# Side-chain replacements in a minibinder against a Rheinheimera toxin

The target is a toxin from Rheinheimera, or possibly one domain of it.

Target sequence: MLTLQLSEQSKEDLTVIADFTLAEFGEYQAYIYYQQLLKMFDLLCTQPLLGKDCSDIRTGVRRIVHRSHCIYYRVKGDTLLILRILSRWQDPLAKLR

Starting binder sequence: MSELEKNARRFAEQLPEEEREDFVEVALEIAEEEGISDSEANNREFHRLVLKEYLLERIEKAAQ

All structures and effects described here are computed predictions, and none has been tested experimentally.

Step 1. The combination E19Y, R48L, L55M and A63M sharply reduces predicted affinity. No reliable pose emerges. In the starting binder, E19 hydrogen-bonds to target Y31, R48 forms a salt bridge with target E27, L55 lies against target A30, Y31 and Y34, and A63 meets target L4 and L6. Any of these contacts may be disturbed. The starting binder remains the template, the best design so far.

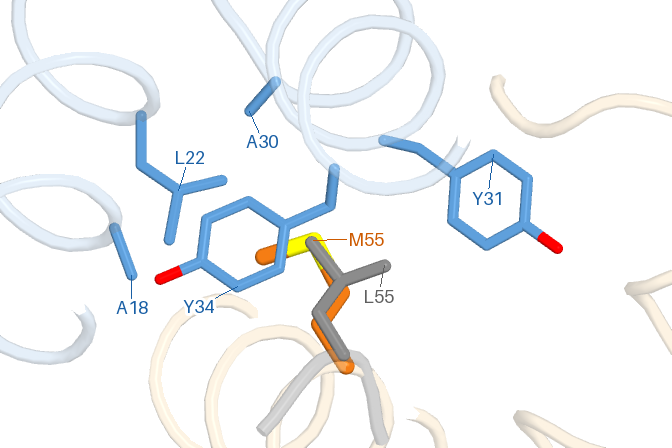
L55M near target A30, Y31 and Y34, with the old side chain gray, the new one orange and target residues blue. Dashes in these pictures mark polar contacts in a single prediction; some don't hold up in repeat predictions, and the text doesn't count them.

Step 2. The R48K/A62Y variant, set against the template, is a weaker predicted binder. K48 touches target L22 and E27 but lacks the salt bridge. Y62 reaches target L38, while binder R58 trades that contact for a hydrogen bond to target Q35. Contacts with target A30 and T3 also lapse, possibly outweighing the gains.

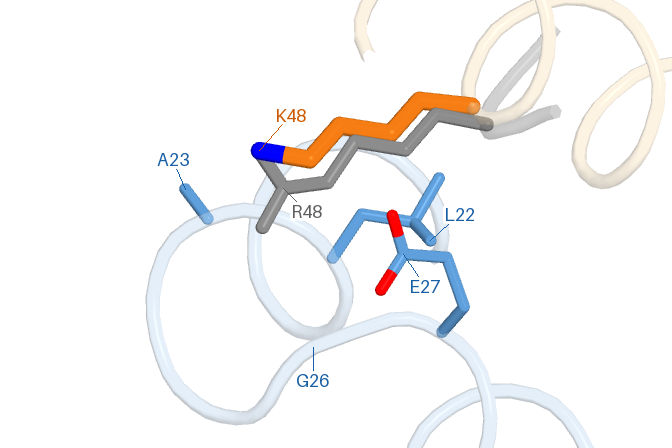
R48K near target L22 and E27.

Step 3. Following L49K and L55F, the complex shows impaired binding in the model. Its arrangement is uncertain. Binder L49 has no stable target contact, whereas the leucine site beside target Y31 and Y34 may suit a rigid ring poorly.

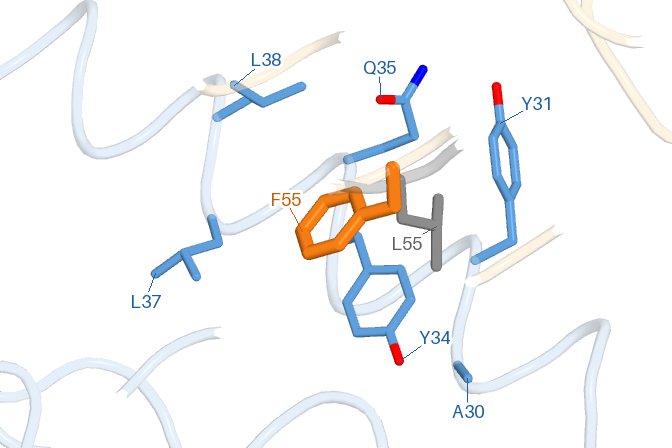
L55F near target A30, Y31 and Y34.

Step 4. Summary for I30V with I59M: a predicted improvement. Binder position 30 stays off the interface. M59 keeps target L14, Y34, L38 and F41 and exchanges L6 for L37, suggesting that a flexible, unbranched chain suits this hydrophobic patch. Binder Q14, L51 and Y54 gain contacts with target Y28, L22 and Y31, respectively, although R48 loses its salt bridge. This variant becomes the template.

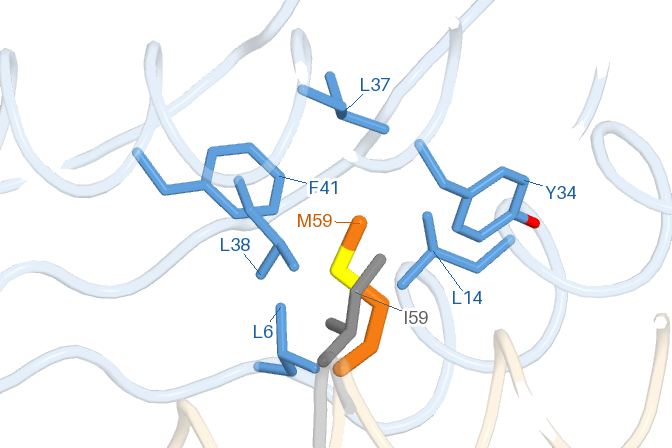
I59M among target L14, Y34, L37, L38 and F41.

Step 5. The Q14S and R44L replacements greatly reduce predicted affinity. The shorter serine hardly reaches target Y28, and leucine cannot reproduce arginine's salt bridge with target E27. Binder Y54 and Q64 also lose their contacts, suggesting wider loosening.

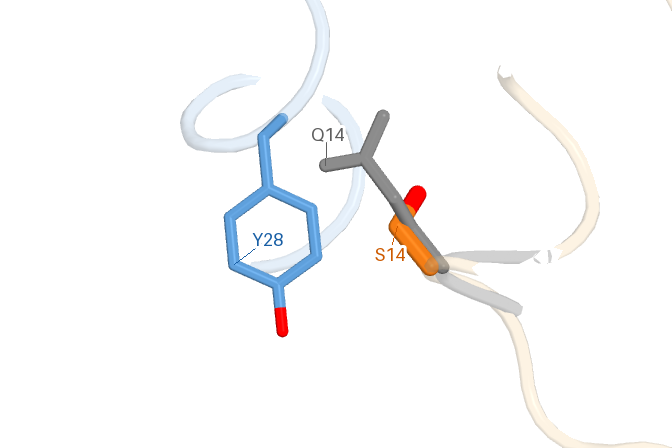
Q14S beside target Y28.

Step 6. The E25R/R48Q variant is a stronger predicted binder than the template. Binder position 25 makes no lasting target contact. R48, in helix 3, only grazes the target by this stage, whereas the neutral Q48 hydrogen-bonds to the backbone of target L22 and rests against E27, a plausible source of the gain. Both replacements enter the template.

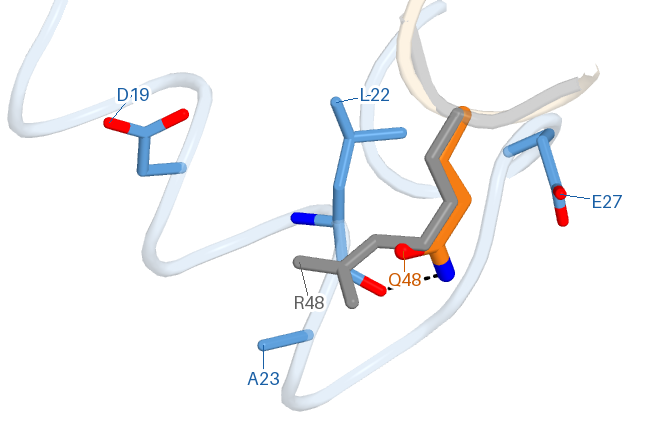
R48Q near target L22 and E27.

Step 7. Following R44M and A62L, modelled binding is severely impaired. No dependable pose is found. Methionine lacks the charge that pairs with target E27, and leucine adds bulk where alanine just brushes target L4 and L38.

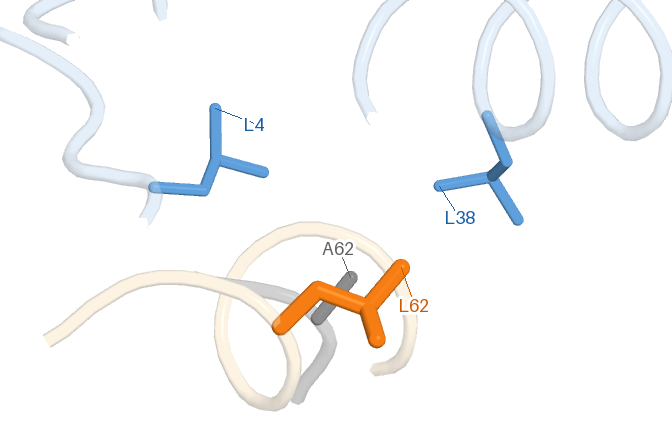
A62L near target L4 and L38.

Step 8. Summary for Q48W with A63W: a large predicted setback. The binder cannot be placed with confidence. Tryptophan may be too large both where glutamine bonds to the target L22 backbone and where alanine fits against the target's L4–L6 strand.

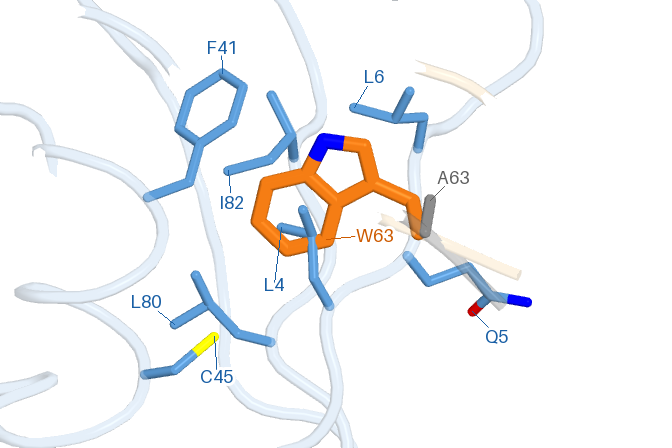
A63W, laid onto the template's pose, near target L4, L6 and F41.

Step 9. Together, R44D, Q48M, A63Q and Q64E strongly reduce predicted affinity. The pose is unresolved. Aspartate could repel target E27, and methionine cannot supply the side-chain hydrogen bond to target L22. The other two replacements alter residues lying along the target strand.

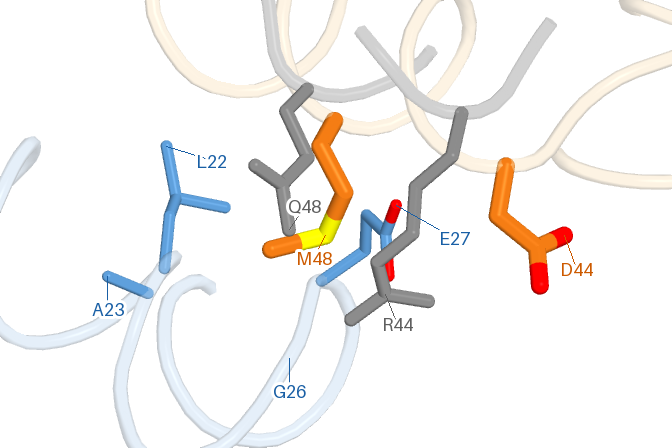
Q48M and R44D, laid onto the template's pose, near target L22 and E27.

Step 10. The L15I/R44K/Y54W/A62S variant is a much weaker predicted binder than the template. No credible pose identifies the cause. Lysine preserves the charge facing target E27, but with less reach, and binder L15 and Y54, which both touch target Y31, change shape.

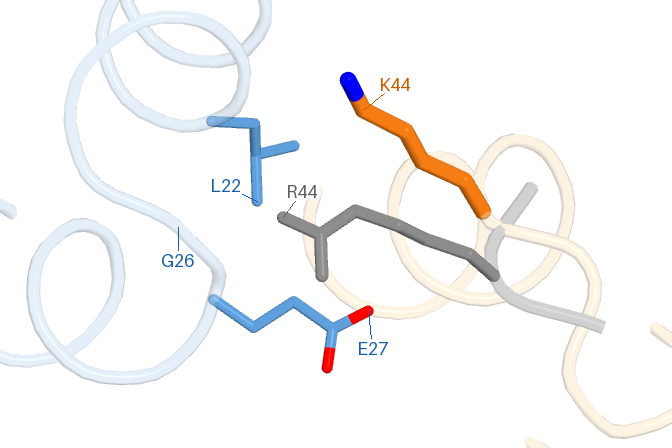
R44K near target L22, G26 and E27.

Step 11. Following L4I, E29R, D38E and E57G in the binder, the complex shows improved predicted binding. None of these positions holds a stable target contact before or after, and the salt bridge from binder R44 to target E27 is lost, so the contacts do not explain the gain. All four enter the template.

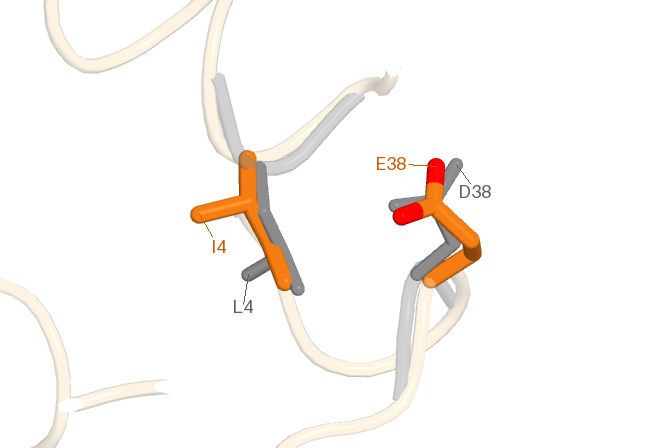
Binder L4I and D38E, with no target residue close enough to draw.

Step 12. Summary for L15P with L55F: a major predicted setback. P15 still touches target Y31, but F55 leaves target A30 and Y31 for L14 and L37, keeping Y34. Binder L51 shifts onto both tyrosines, and Q48 loses its hydrogen bond, suggesting that helix 3 is displaced.

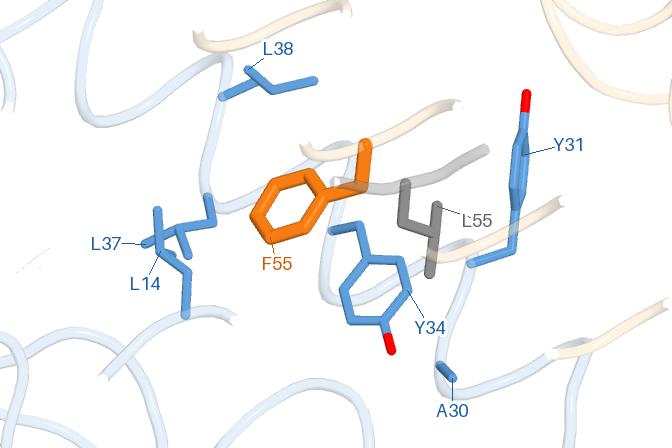
L55F among target L14, Y31, Y34 and L37.

Step 13. The F11I, L51Q, M59R and Q64Y replacements greatly reduce predicted affinity. No reliable complex is obtained. Arginine would bring a charge into methionine's hydrophobic site around target L14, L37 and F41, a likely penalty, although the binder's contacts with target E27, L22 and T3 may also suffer.

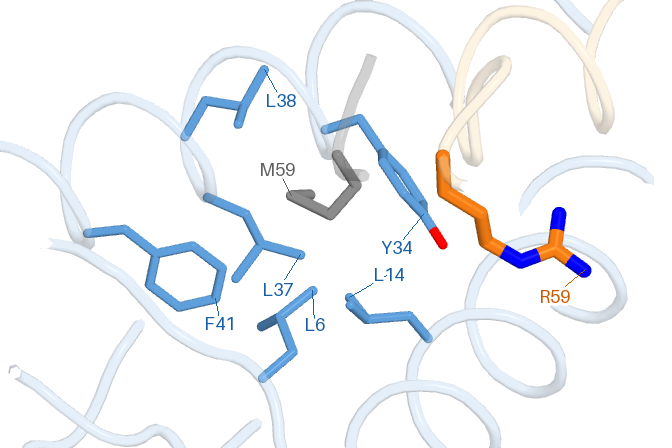
M59R, laid onto the template's pose, among target L14, Y34, L37 and F41.

Step 14. The R44Q/Q64R variant, compared with the template, is a weaker predicted binder. Position 44 still only skims target E27, and R64 retains the contact with target T3 and the backbone hydrogen bond to target L4. The cost may be indirect: binder Q48 loses its hydrogen bond, and K52 its packing against target D19.

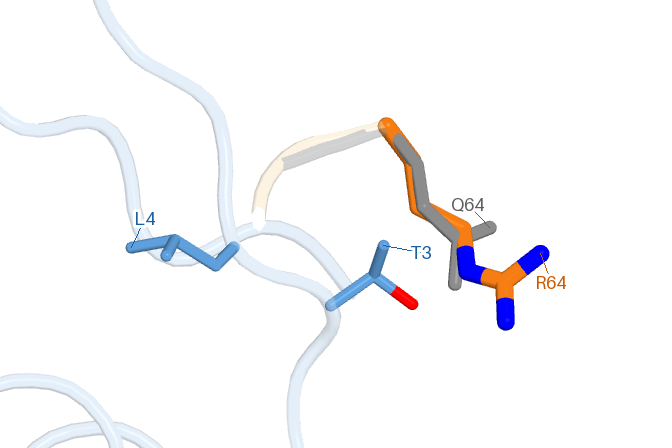
Q64R beside target T3 and L4.

Step 15. Following R58Y and Q64R, modelled binding is heavily impaired. Y58 lies against target L38 instead of hydrogen-bonding to Q35, and R64 loses the backbone bond to target L4. Since R64 keeps that bond in step 14, the tyrosine may be helping to dislodge the binder's end.

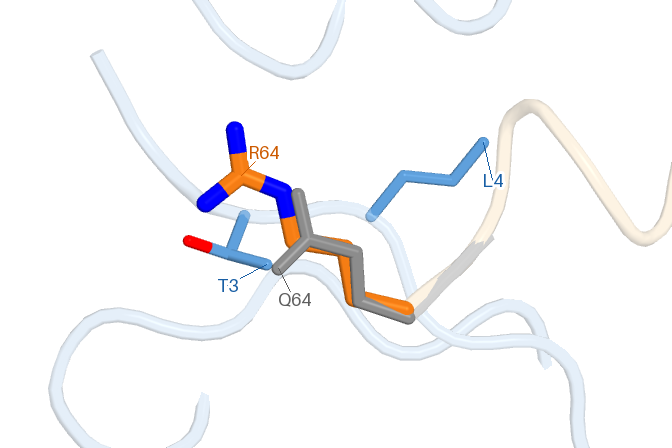
Q64R near target T3 and L4.

Step 16. Summary for L15E with L55F: a large predicted setback. E15 hydrogen-bonds to target Y31, but binder E19 loses its own bond there and Q14 leaves target Y28. F55 again abandons target A30 and Y31, reaching L14, A18 and L37. Recovery of the R44 salt bridge does not compensate.

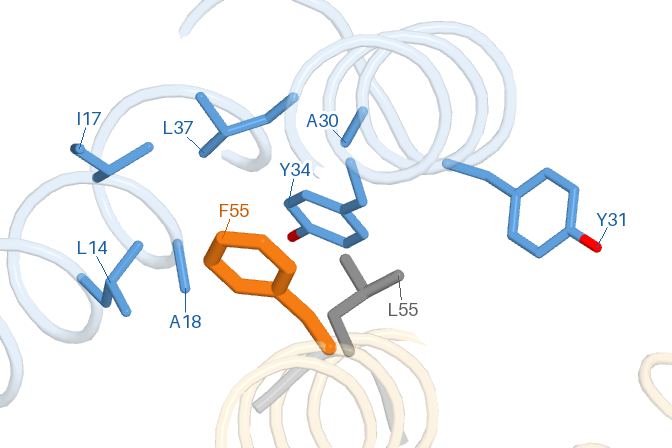
L55F among target L14, A18, Y34 and L37.

Step 17. The set R58K, A62V, A63R and Q64I sharply reduces predicted affinity. V62 gains contact with target L4, but K58 loses the hydrogen bond to target Q35, and I64 the backbone bond to target L4. R63 leaves the strand and approaches target K11, where like charges probably repel.

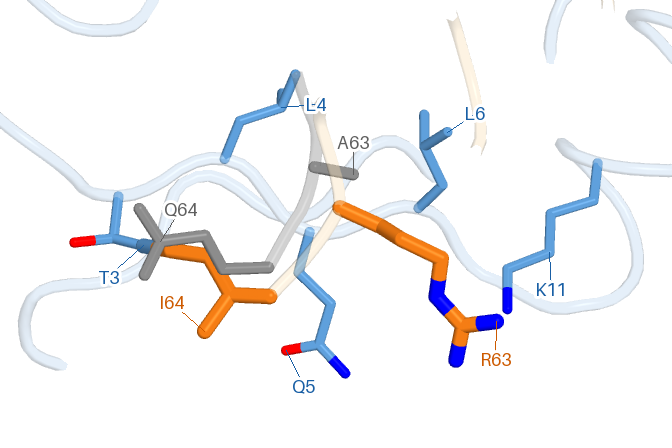
A63R and Q64I near target T3, L4, L6 and K11.

Step 18. The P16Q/L51T variant is a stronger predicted binder than the template. Unlike proline, glutamine has a backbone NH, which may explain the new hydrogen bond from this loop's backbone to target Y31. The smaller T51 preserves contact with target L22 and E27, while binder E19 gains a hydrogen bond to target Q35 and K52 meets target L22. Both replacements are retained.

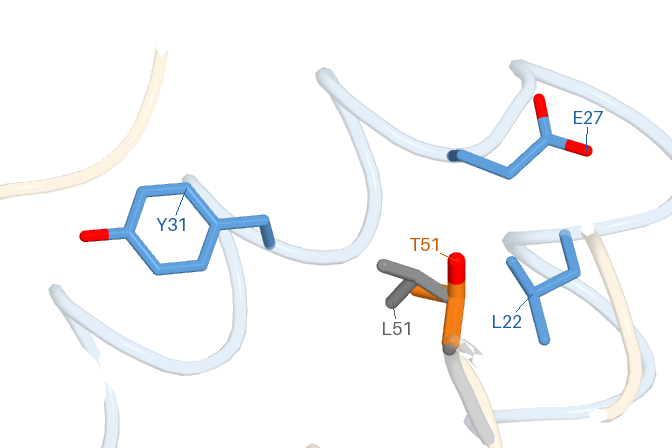
L51T near target L22, E27 and Y31.

The step 18 variant is the best design, with a confidently modelled interface and far better predicted binding than the starting binder. It carries L4I, P16Q, E25R, E29R, I30V, D38E, R48Q, L51T, E57G and I59M.

Final binder sequence: MSEIEKNARRFAEQLQEEEREDFVRVALRVAEEEGISESEANNREFHQLVTKEYLLGRMEKAAQ

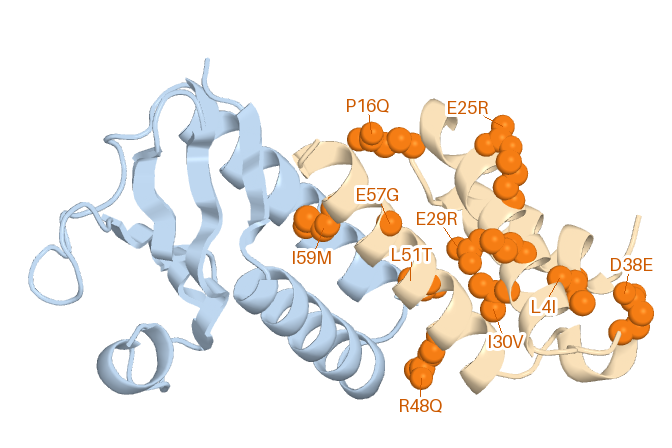
The final complex, with the target pale blue, the binder pale orange and side chains that differ from the start as orange spheres.

Because replacements always come in groups, individual preferences are inferences. The predictions favor a hydrophobic core on binder helix 3: leucine at 55 against target A30, Y31 and Y34, methionine at 59 among target L14, Y34, L37, L38 and F41, and a small alanine at 63 against the target strand. Around it they favor polar partners: binder R44 for target E27, Q48 for the target L22 backbone, K52 for target D19 and R58 for target Q35. Binder F11 and Q14 cover target Y28, while L15, Y54, the Q16 backbone and E19 surround target Y31.

The predictions argue against phenylalanine at binder position 55, charge at 59 and larger side chains at 62 or 63. Every variant that replaces R44 also fares worse, even though its salt bridge comes and goes between templates.